# Mutating a minibinder against a Cytophagales four-helix bundle protein

The target is a four-helix bundle protein from Cytophagales, possibly one domain of a longer chain. Its binding site is a mostly helical surface with hydrophobic and charged side chains, plus one loop phenylalanine.

Target sequence: MKLRHNFKNLMVWNKAVDMAVKVYQITSKFPNEEKFGMTSQMRRSSVSIPSNIAEGTARNSSKAFTNSLDISLGESFELETQTIIARRVGLLTQDDFESINHDIDEIQKMIIGFKSTVEQNPY

Starting binder, 85 residues: MKKLSKEEKEFLKLLKEFQEAKKEGKGEEFLRKRLEEEAKKGKLLEFIVNFMKFIAKYEAELEISDEDVIEMFRIFVKFFDEATQ

Folding the sequences together gives this model.
Amino acid sequence: MKLRHNFKNLMVWNKAVDMAVKVYQITSKFPNEEKFGMTSQMRRSSVSIPSNIAEGTARNSSKAFTNSLDISLGESFELETQTIIARRVGLLTQDDFESINHDIDEIQKMIIGFKSTVEQNPY
Amino acid sequence: MKKLSKEEKEFLKLLKEFQEAKKEGKGEEFLRKRLEEEAKKGKLLEFIVNFMKFIAKYEAELEISDEDVIEMFRIFVKFFDEATQ
Repeated sequence: MKLRHNFKNLMVWNKAVDMAVKVYQITSKFPNEEKFGMTSQMRRSSVSIPSNIAEGTARNSSKAFTNSLDISLGESFELETQTIIARRVGLLTQDDFESINHDIDEIQKMIIGFKSTVEQNPY
Repeated sequence: MKKLSKEEKEFLKLLKEFQEAKKEGKGEEFLRKRLEEEAKKGKLLEFIVNFMKFIAKYEAELEISDEDVIEMFRIFVKFFDEATQ
């Protein structure tokens, strides 16, 4: 049962960590004044997404697993909001904003798809 | 640093050791050796995730460069891909 979802979870996890790396690269360009502000907030949110995906794989039930995916999805909406704010206040270039948001959207779709798959095949 | 858990103290030690190993060009080799140990225990993913959470939680207070964090995360992903299926 866990093995059935393991490959898809690994793919989403890998993509989410790659996105976190991109967030670190992009926020390294933020002014030092944001070190404890938007830089820190975006980095924490970006790490929380793969973290909750991974913790879901350790759950004993489908319900616990989908709850972890819901938490990860919530963190992705938080990061999305942060990127919108960062773009509007001039911390992000349009290119960096589009690159991050493409990754966020892709990961959100994958999490939603995983959640649906787990709900259809409970364990 | 105030109240670090036992696990967090171990991550801080590992971070410092990684930085020292990098000075000799052996940062990735050092980190991979520890990842291999955790993989043998069946705890690789748990270890990686907890280490990443530690870094994100404390990085503003730690003396660690963004370049080092990025390098560590990339090593985590690369090693995990190699170790799974």

The binder's third and fourth helices cover target Trp13, Val17, Val21, Tyr24 and Val47 and form salt bridges with target Arg43 and Glu55. All structures and binding effects here are computed predictions, not measurements. Each variant mutates the baseline, the best binder so far, and its mutations carry forward only if it comes out ahead.

## 1. Positions 52, 57 and 66

Isoleucine in place of Met52, glutamate in place of Lys57 and serine in place of Asp66 are predicted to weaken binding greatly. Ile52 keeps target Val47 but loses Val17, and Glu57 gives up a backbone hydrogen bond to target Arg44. Ser66 trades a salt bridge with target Arg43 for a hydrogen bond and leaves target Ser28. Any of these losses could contribute.

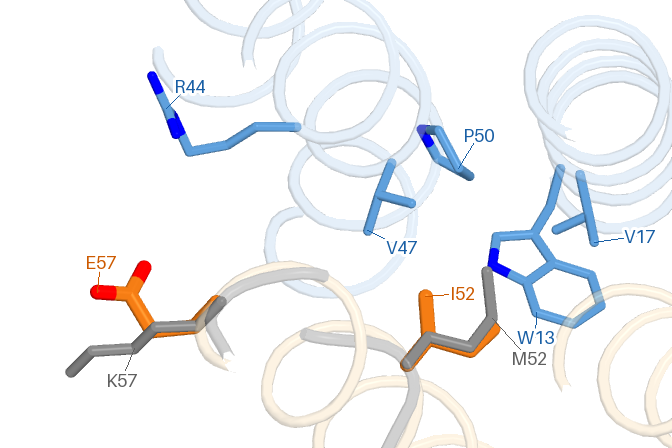
Isoleucine in place of Met52 and glutamate in place of Lys57 near target Val17, Arg44 and Val47, with old side chains gray, new ones orange and target residues blue. Dashes in these pictures mark polar contacts in a single prediction; the text goes by what most predictions agree on, which may be fewer bonds.

## 2. Positions 52 and 81

With isoleucine in place of Met52 and threonine in place of Asp81, the variant comes out far behind in the prediction. Thr81 preserves the hydrogen bond to target Asn14, while Ile52 again misses target Val17. Isoleucine's shorter reach is a possible cause, though neither mutation is isolated.

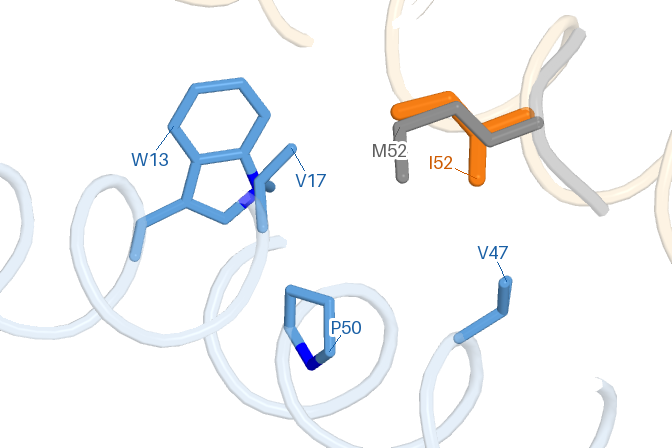
Isoleucine in place of Met52, near target Val17 and Val47.

## 3. Positions 66 and 77

Alanine in place of Asp66 and glycine in place of Val77 are predicted to strengthen binding, and both enter the baseline. Locally, each removes contacts: position 66 loses its salt bridge with target Arg43 and its packing against Ser28, and position 77 leaves target Val17.

Elsewhere, binder Ala56 and Glu59 settle against target Arg44 and Arg43 respectively, and binder Glu63 gains a salt bridge with target Lys35, although binder Val49 leaves target Trp13. The smaller residues may let the helices seat differently, but their separate effects are unknown.

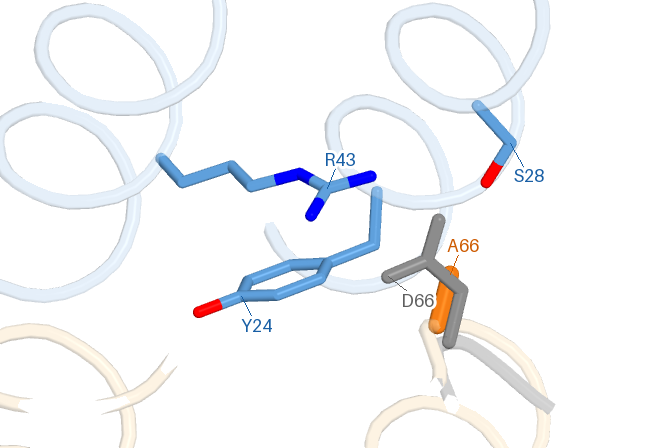
Alanine in place of Asp66, near target Tyr24, Ser28 and Arg43.

## 4. Position 60

Leucine in place of Ala60 is predicted to weaken binding sharply. It still touches target Lys35 and Phe36 and adds Ser40, but the backbone hydrogen bond to Lys35 disappears. So do the contacts just gained by binder Ala56, Glu59 and Glu63. The extra bulk probably holds this end of the helix away from the target.

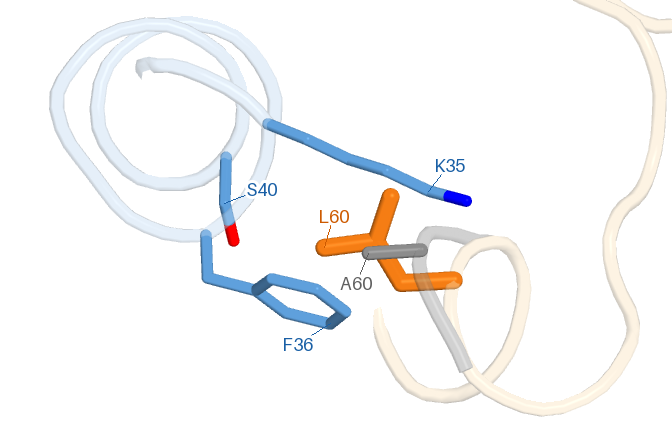
Leucine in place of Ala60, beside target Lys35, Phe36 and Ser40.

## 5. Position 77

Lysine in place of Gly77 comes out ahead in the prediction and joins the baseline. Glycine only grazes target Asn14, whereas lysine lies along target Asn14, Val17 and Asp18 and forms a salt bridge with Asp18. Its hydrocarbon stem and positive tip suit a hydrophobic patch bordered by an acid, apparently outweighing the lost packing of binder Glu59 against target Arg43.

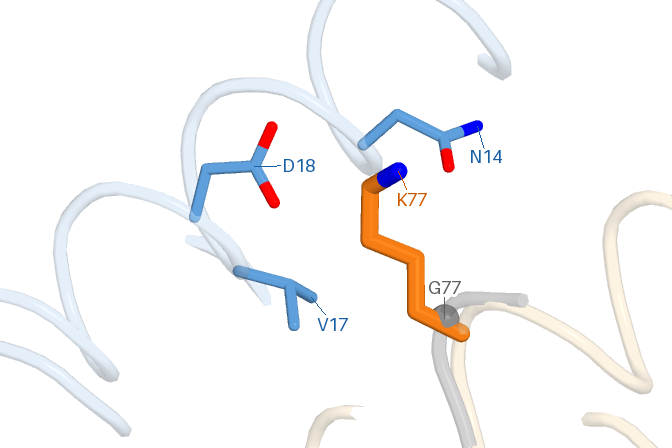
Lysine in place of Gly77, with target Asn14, Val17 and Asp18.

## 6. Positions 60, 63 and 80

Leucine in place of Ala60, aspartate in place of Glu63 and isoleucine in place of Phe80 together fall far behind in the prediction. Target Lys35 loses both its hydrogen bond with position 60 and its salt bridge with position 63, and Ile80 keeps target Trp13 but not Leu10. Leu60 alone is already costly, so the other mutations' share is unclear.

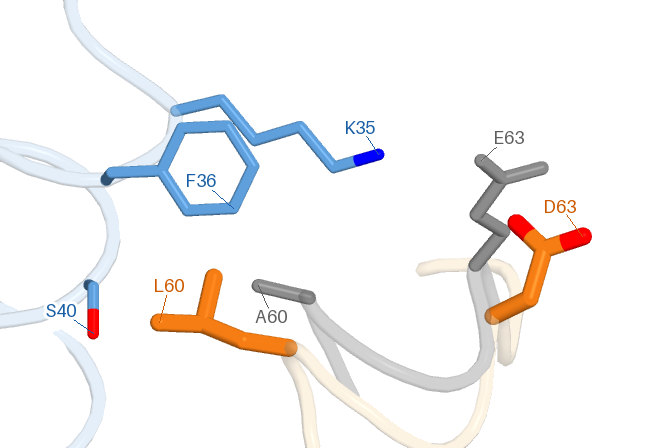
Leucine in place of Ala60 and aspartate in place of Glu63, near target Lys35, Phe36 and Ser40.

## 7. Positions 56, 60 and 84

Lysine in place of Ala56, leucine in place of Ala60 and asparagine in place of Thr84 are predicted to weaken binding greatly. Lys56 gains a hydrogen bond to target Ser48 but leaves Arg44, and positions 60 and 63 both release target Lys35. Asn84, like threonine, only brushes target Leu10. Crowding where the two alanines sat is a plausible explanation.

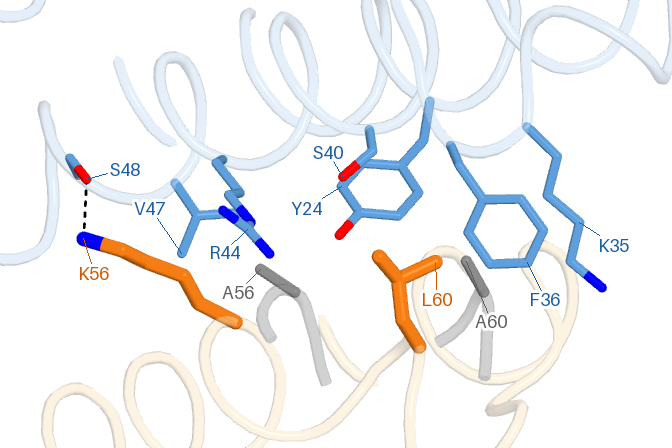
Lysine in place of Ala56 and leucine in place of Ala60, with target Lys35, Phe36, Arg44 and Ser48.

## 8. Positions 84 and 85

With phenylalanine in place of Thr84 and tyrosine in place of Gln85, the variant comes out behind in the prediction. Phe84 turns a glancing contact with target Leu10 into packing, and Tyr85 skims target Phe7 where glutamine had no stable partner. These added contacts do not explain the decline.

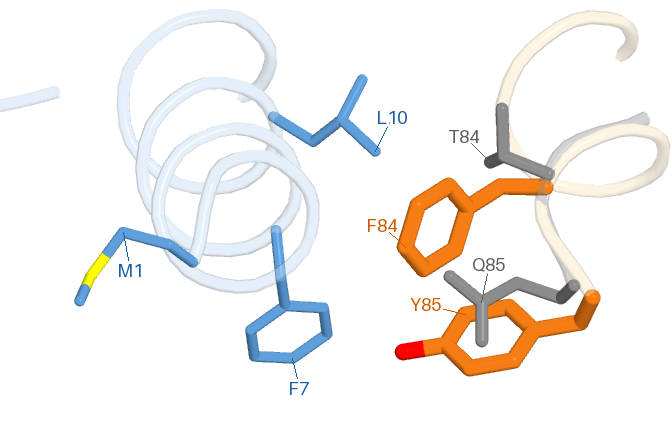
Phenylalanine in place of Thr84 and tyrosine in place of Gln85, near target Phe7 and Leu10.

## 9. Position 60

Leucine in place of Ala60, now on the baseline carrying Lys77, comes out far behind in the prediction. The hydrogen bond and salt bridge to target Lys35 vanish again, as does the contact between binder Ala56 and target Arg44. This reinforces the inference that space here is tight.

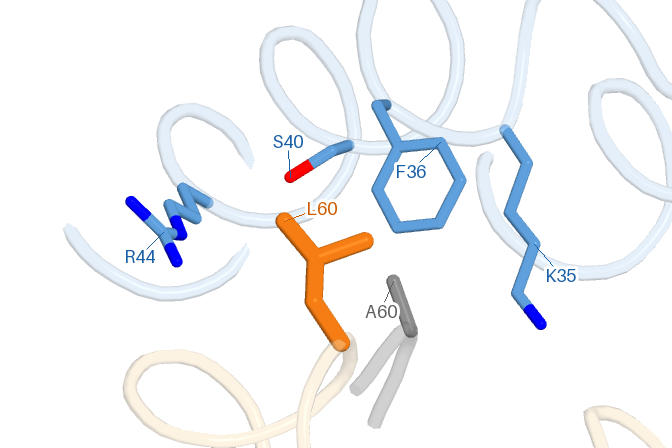
Leucine in place of Ala60, with target Lys35, Phe36 and Arg44.

## 10. Position 45

Isoleucine in place of Leu45 is predicted to weaken binding. Contact with target Ala54 survives, but both this position and binder Ile48 lose target Trp13, while binder Val49 picks up target Glu55. The two side chains are isomers, so leucine's shape probably fits the tryptophan better.

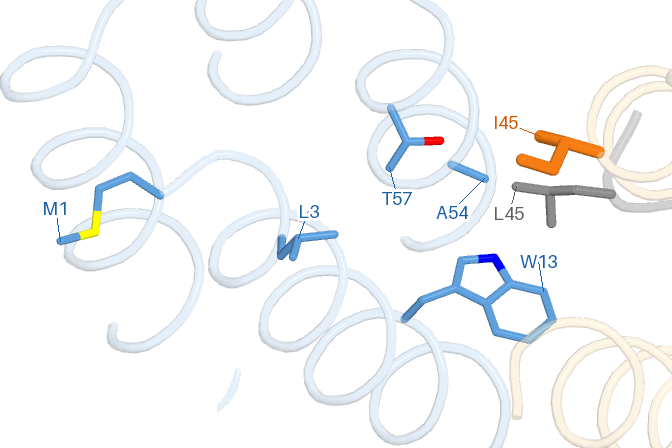
Isoleucine in place of Leu45, beside target Trp13 and Ala54.

## 11. Position 53

Arginine in place of Lys53 comes out about level in the prediction, so the baseline keeps lysine. Both long, positive side chains rest against target Ser51 and form a salt bridge with target Glu55, suggesting that either serves.

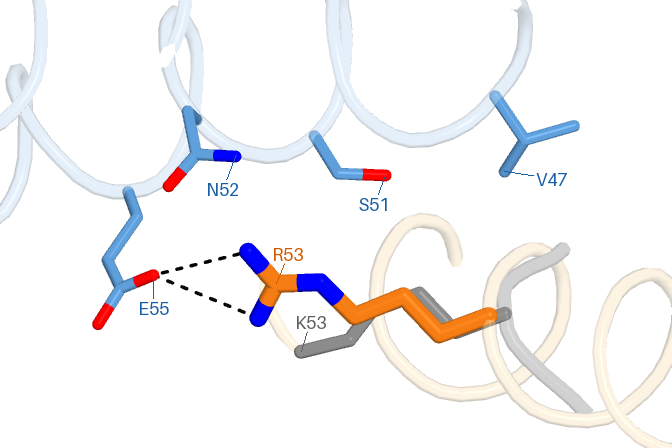
Arginine in place of Lys53, near target Ser51 and Glu55.

## 12. Position 77

Isoleucine in place of Lys77 is predicted to weaken binding by a wide margin. It still contacts target Val17 and Asp18, but loses Asn14 and cannot form the salt bridge. Hydrophobic packing alone appears a poor substitute for lysine's reach and charge.

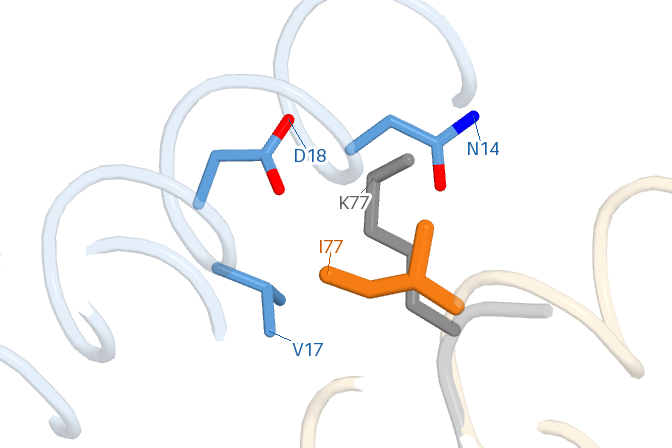
Isoleucine in place of Lys77, with target Asn14, Val17 and Asp18.

## 13. Positions 66, 77 and 81

Isoleucine in place of Ala66, alanine in place of Lys77 and threonine in place of Asp81 leave the variant far behind in the prediction. Ile66 gains packing against target Tyr24 and Ser28, but binder Ile70 loses that tyrosine. Thr81 still bonds to target Asn14. Ala77 forfeits lysine's packing and its salt bridge with target Asp18, a likely contributor given variant 12.

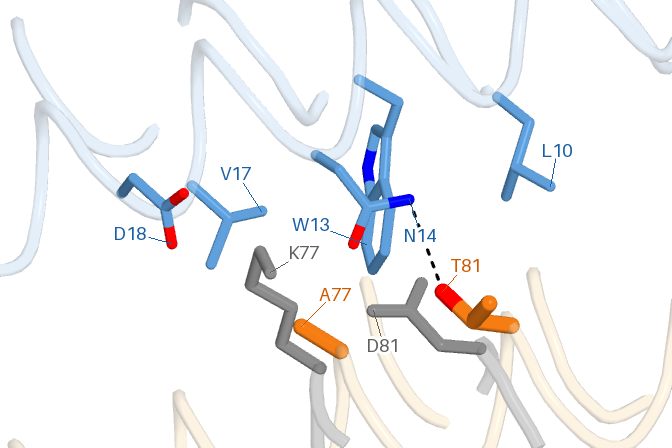
Alanine in place of Lys77 and threonine in place of Asp81, near target Asn14, Val17 and Asp18.

## 14. Positions 52 and 81

Valine in place of Met52 and glutamate in place of Asp81 are predicted to weaken binding greatly. Both keep their target partners, Val47 and Asn14 respectively. However, binder Leu45 and Ile48 leave target Trp13, and binder Glu63 loses its salt bridge with target Lys35. One or both mutations may shift how the binder sits.

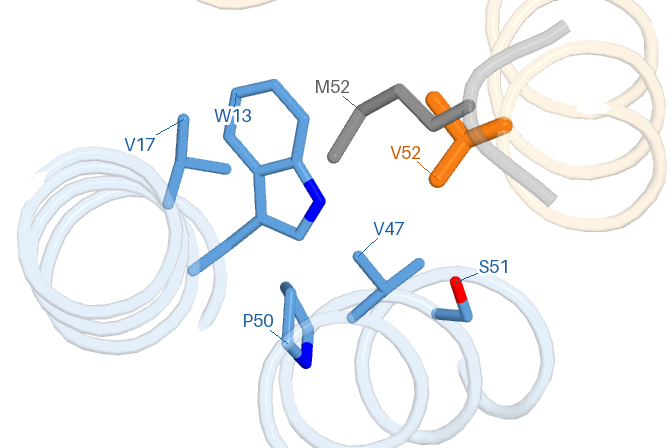
Valine in place of Met52, near target Trp13, Val17 and Val47.

## 15. Positions 59 and 80

With glycine in place of Glu59 and isoleucine in place of Phe80, the variant comes out far behind in the prediction. Gly59 loses the packing against target Tyr24 and the salt bridge with Arg43, and glycine can also destabilize a helix. Ile80 misses target Leu10, and binder Leu45 and Ile48 leave target Trp13. Either mutation could be responsible.

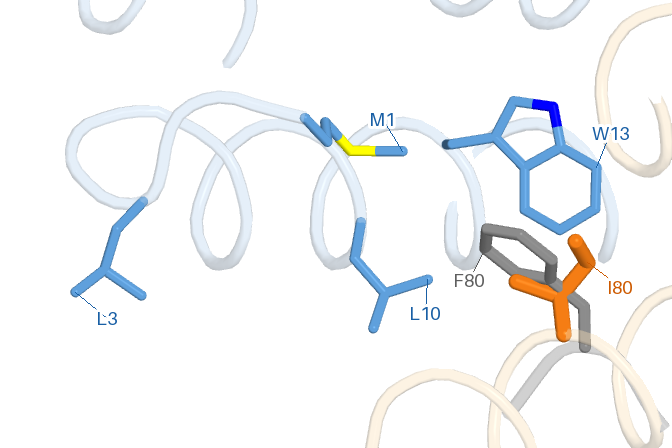
Isoleucine in place of Phe80, beside target Leu10 and Trp13.

## 16. Positions 53, 74 and 81

Arginine in place of Lys53, lysine in place of Arg74 and asparagine in place of Asp81 are predicted to strengthen binding, and all three enter the baseline. Their target partners stay the same: Ser51 and Glu55 for position 53, Val21 for 74, and Asn14 for 81. The contacts therefore do not explain the gain. Arg53 alone makes little difference, which points to the other mutations or to the combination.

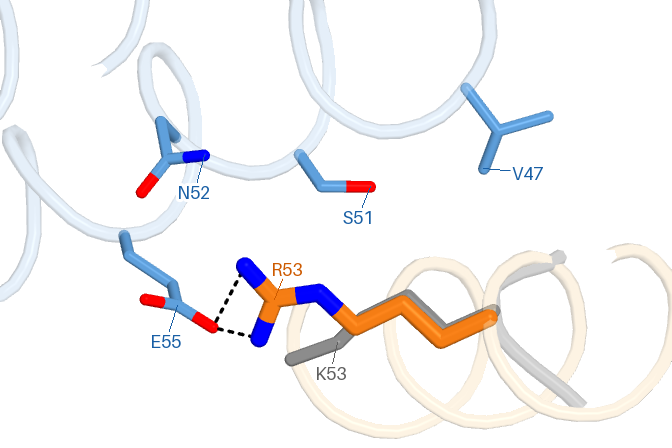
Arginine in place of Lys53, with target Ser51 and Glu55.

## The resulting design

Variant 16 is the best overall and comes out far ahead of the starting binder in the prediction, with a confidently modelled interface. It carries Arg53, Ala66, Lys74, Lys77 and Asn81.

Final binder: MKKLSKEEKEFLKLLKEFQEAKKEGKGEEFLRKRLEEEAKKGKLLEFIVNFMRFIAKYEAELEISAEDVIEMFKIFKKFFNEATQ

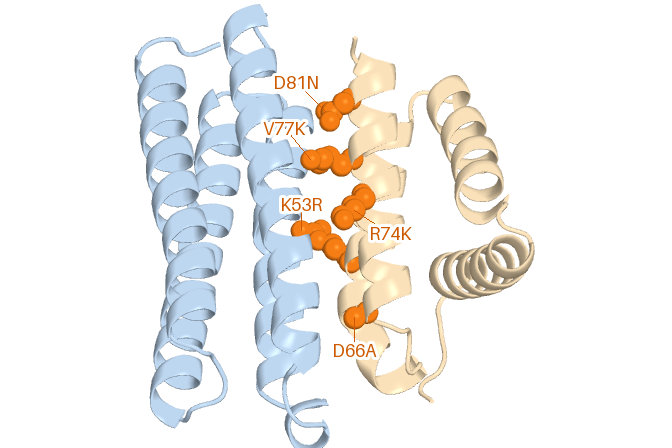
The final complex, with the target pale blue, the binder pale orange and side chains that differ from the start as orange spheres.

## What this target wants from a binder

The predictions favor keeping a hydrophobic face: binder Leu45 and Phe80 against target Trp13, and binder Val69, Ile70 and Phe73 around target Tyr24, although those last three are untested by mutation.

Around that face, they favor complementary charges. The clearest case is a long, positive side chain at binder position 77, where lysine crosses target Val17 to reach Asp18. The best design also pairs binder Glu59 with target Arg43, binder Glu63 with target Lys35, and position 53, where lysine or arginine serves, with target Glu55. Position 81 offers a polar partner for target Asn14.

The predictions favor alanine at position 60 and, on evidence from combined mutations only, alanine at 56 and 66, methionine at 52 and phenylalanine at 80. They argue against leucine's bulk at 60, isoleucine at 45 or 77, and a pair of aromatics at 84 and 85.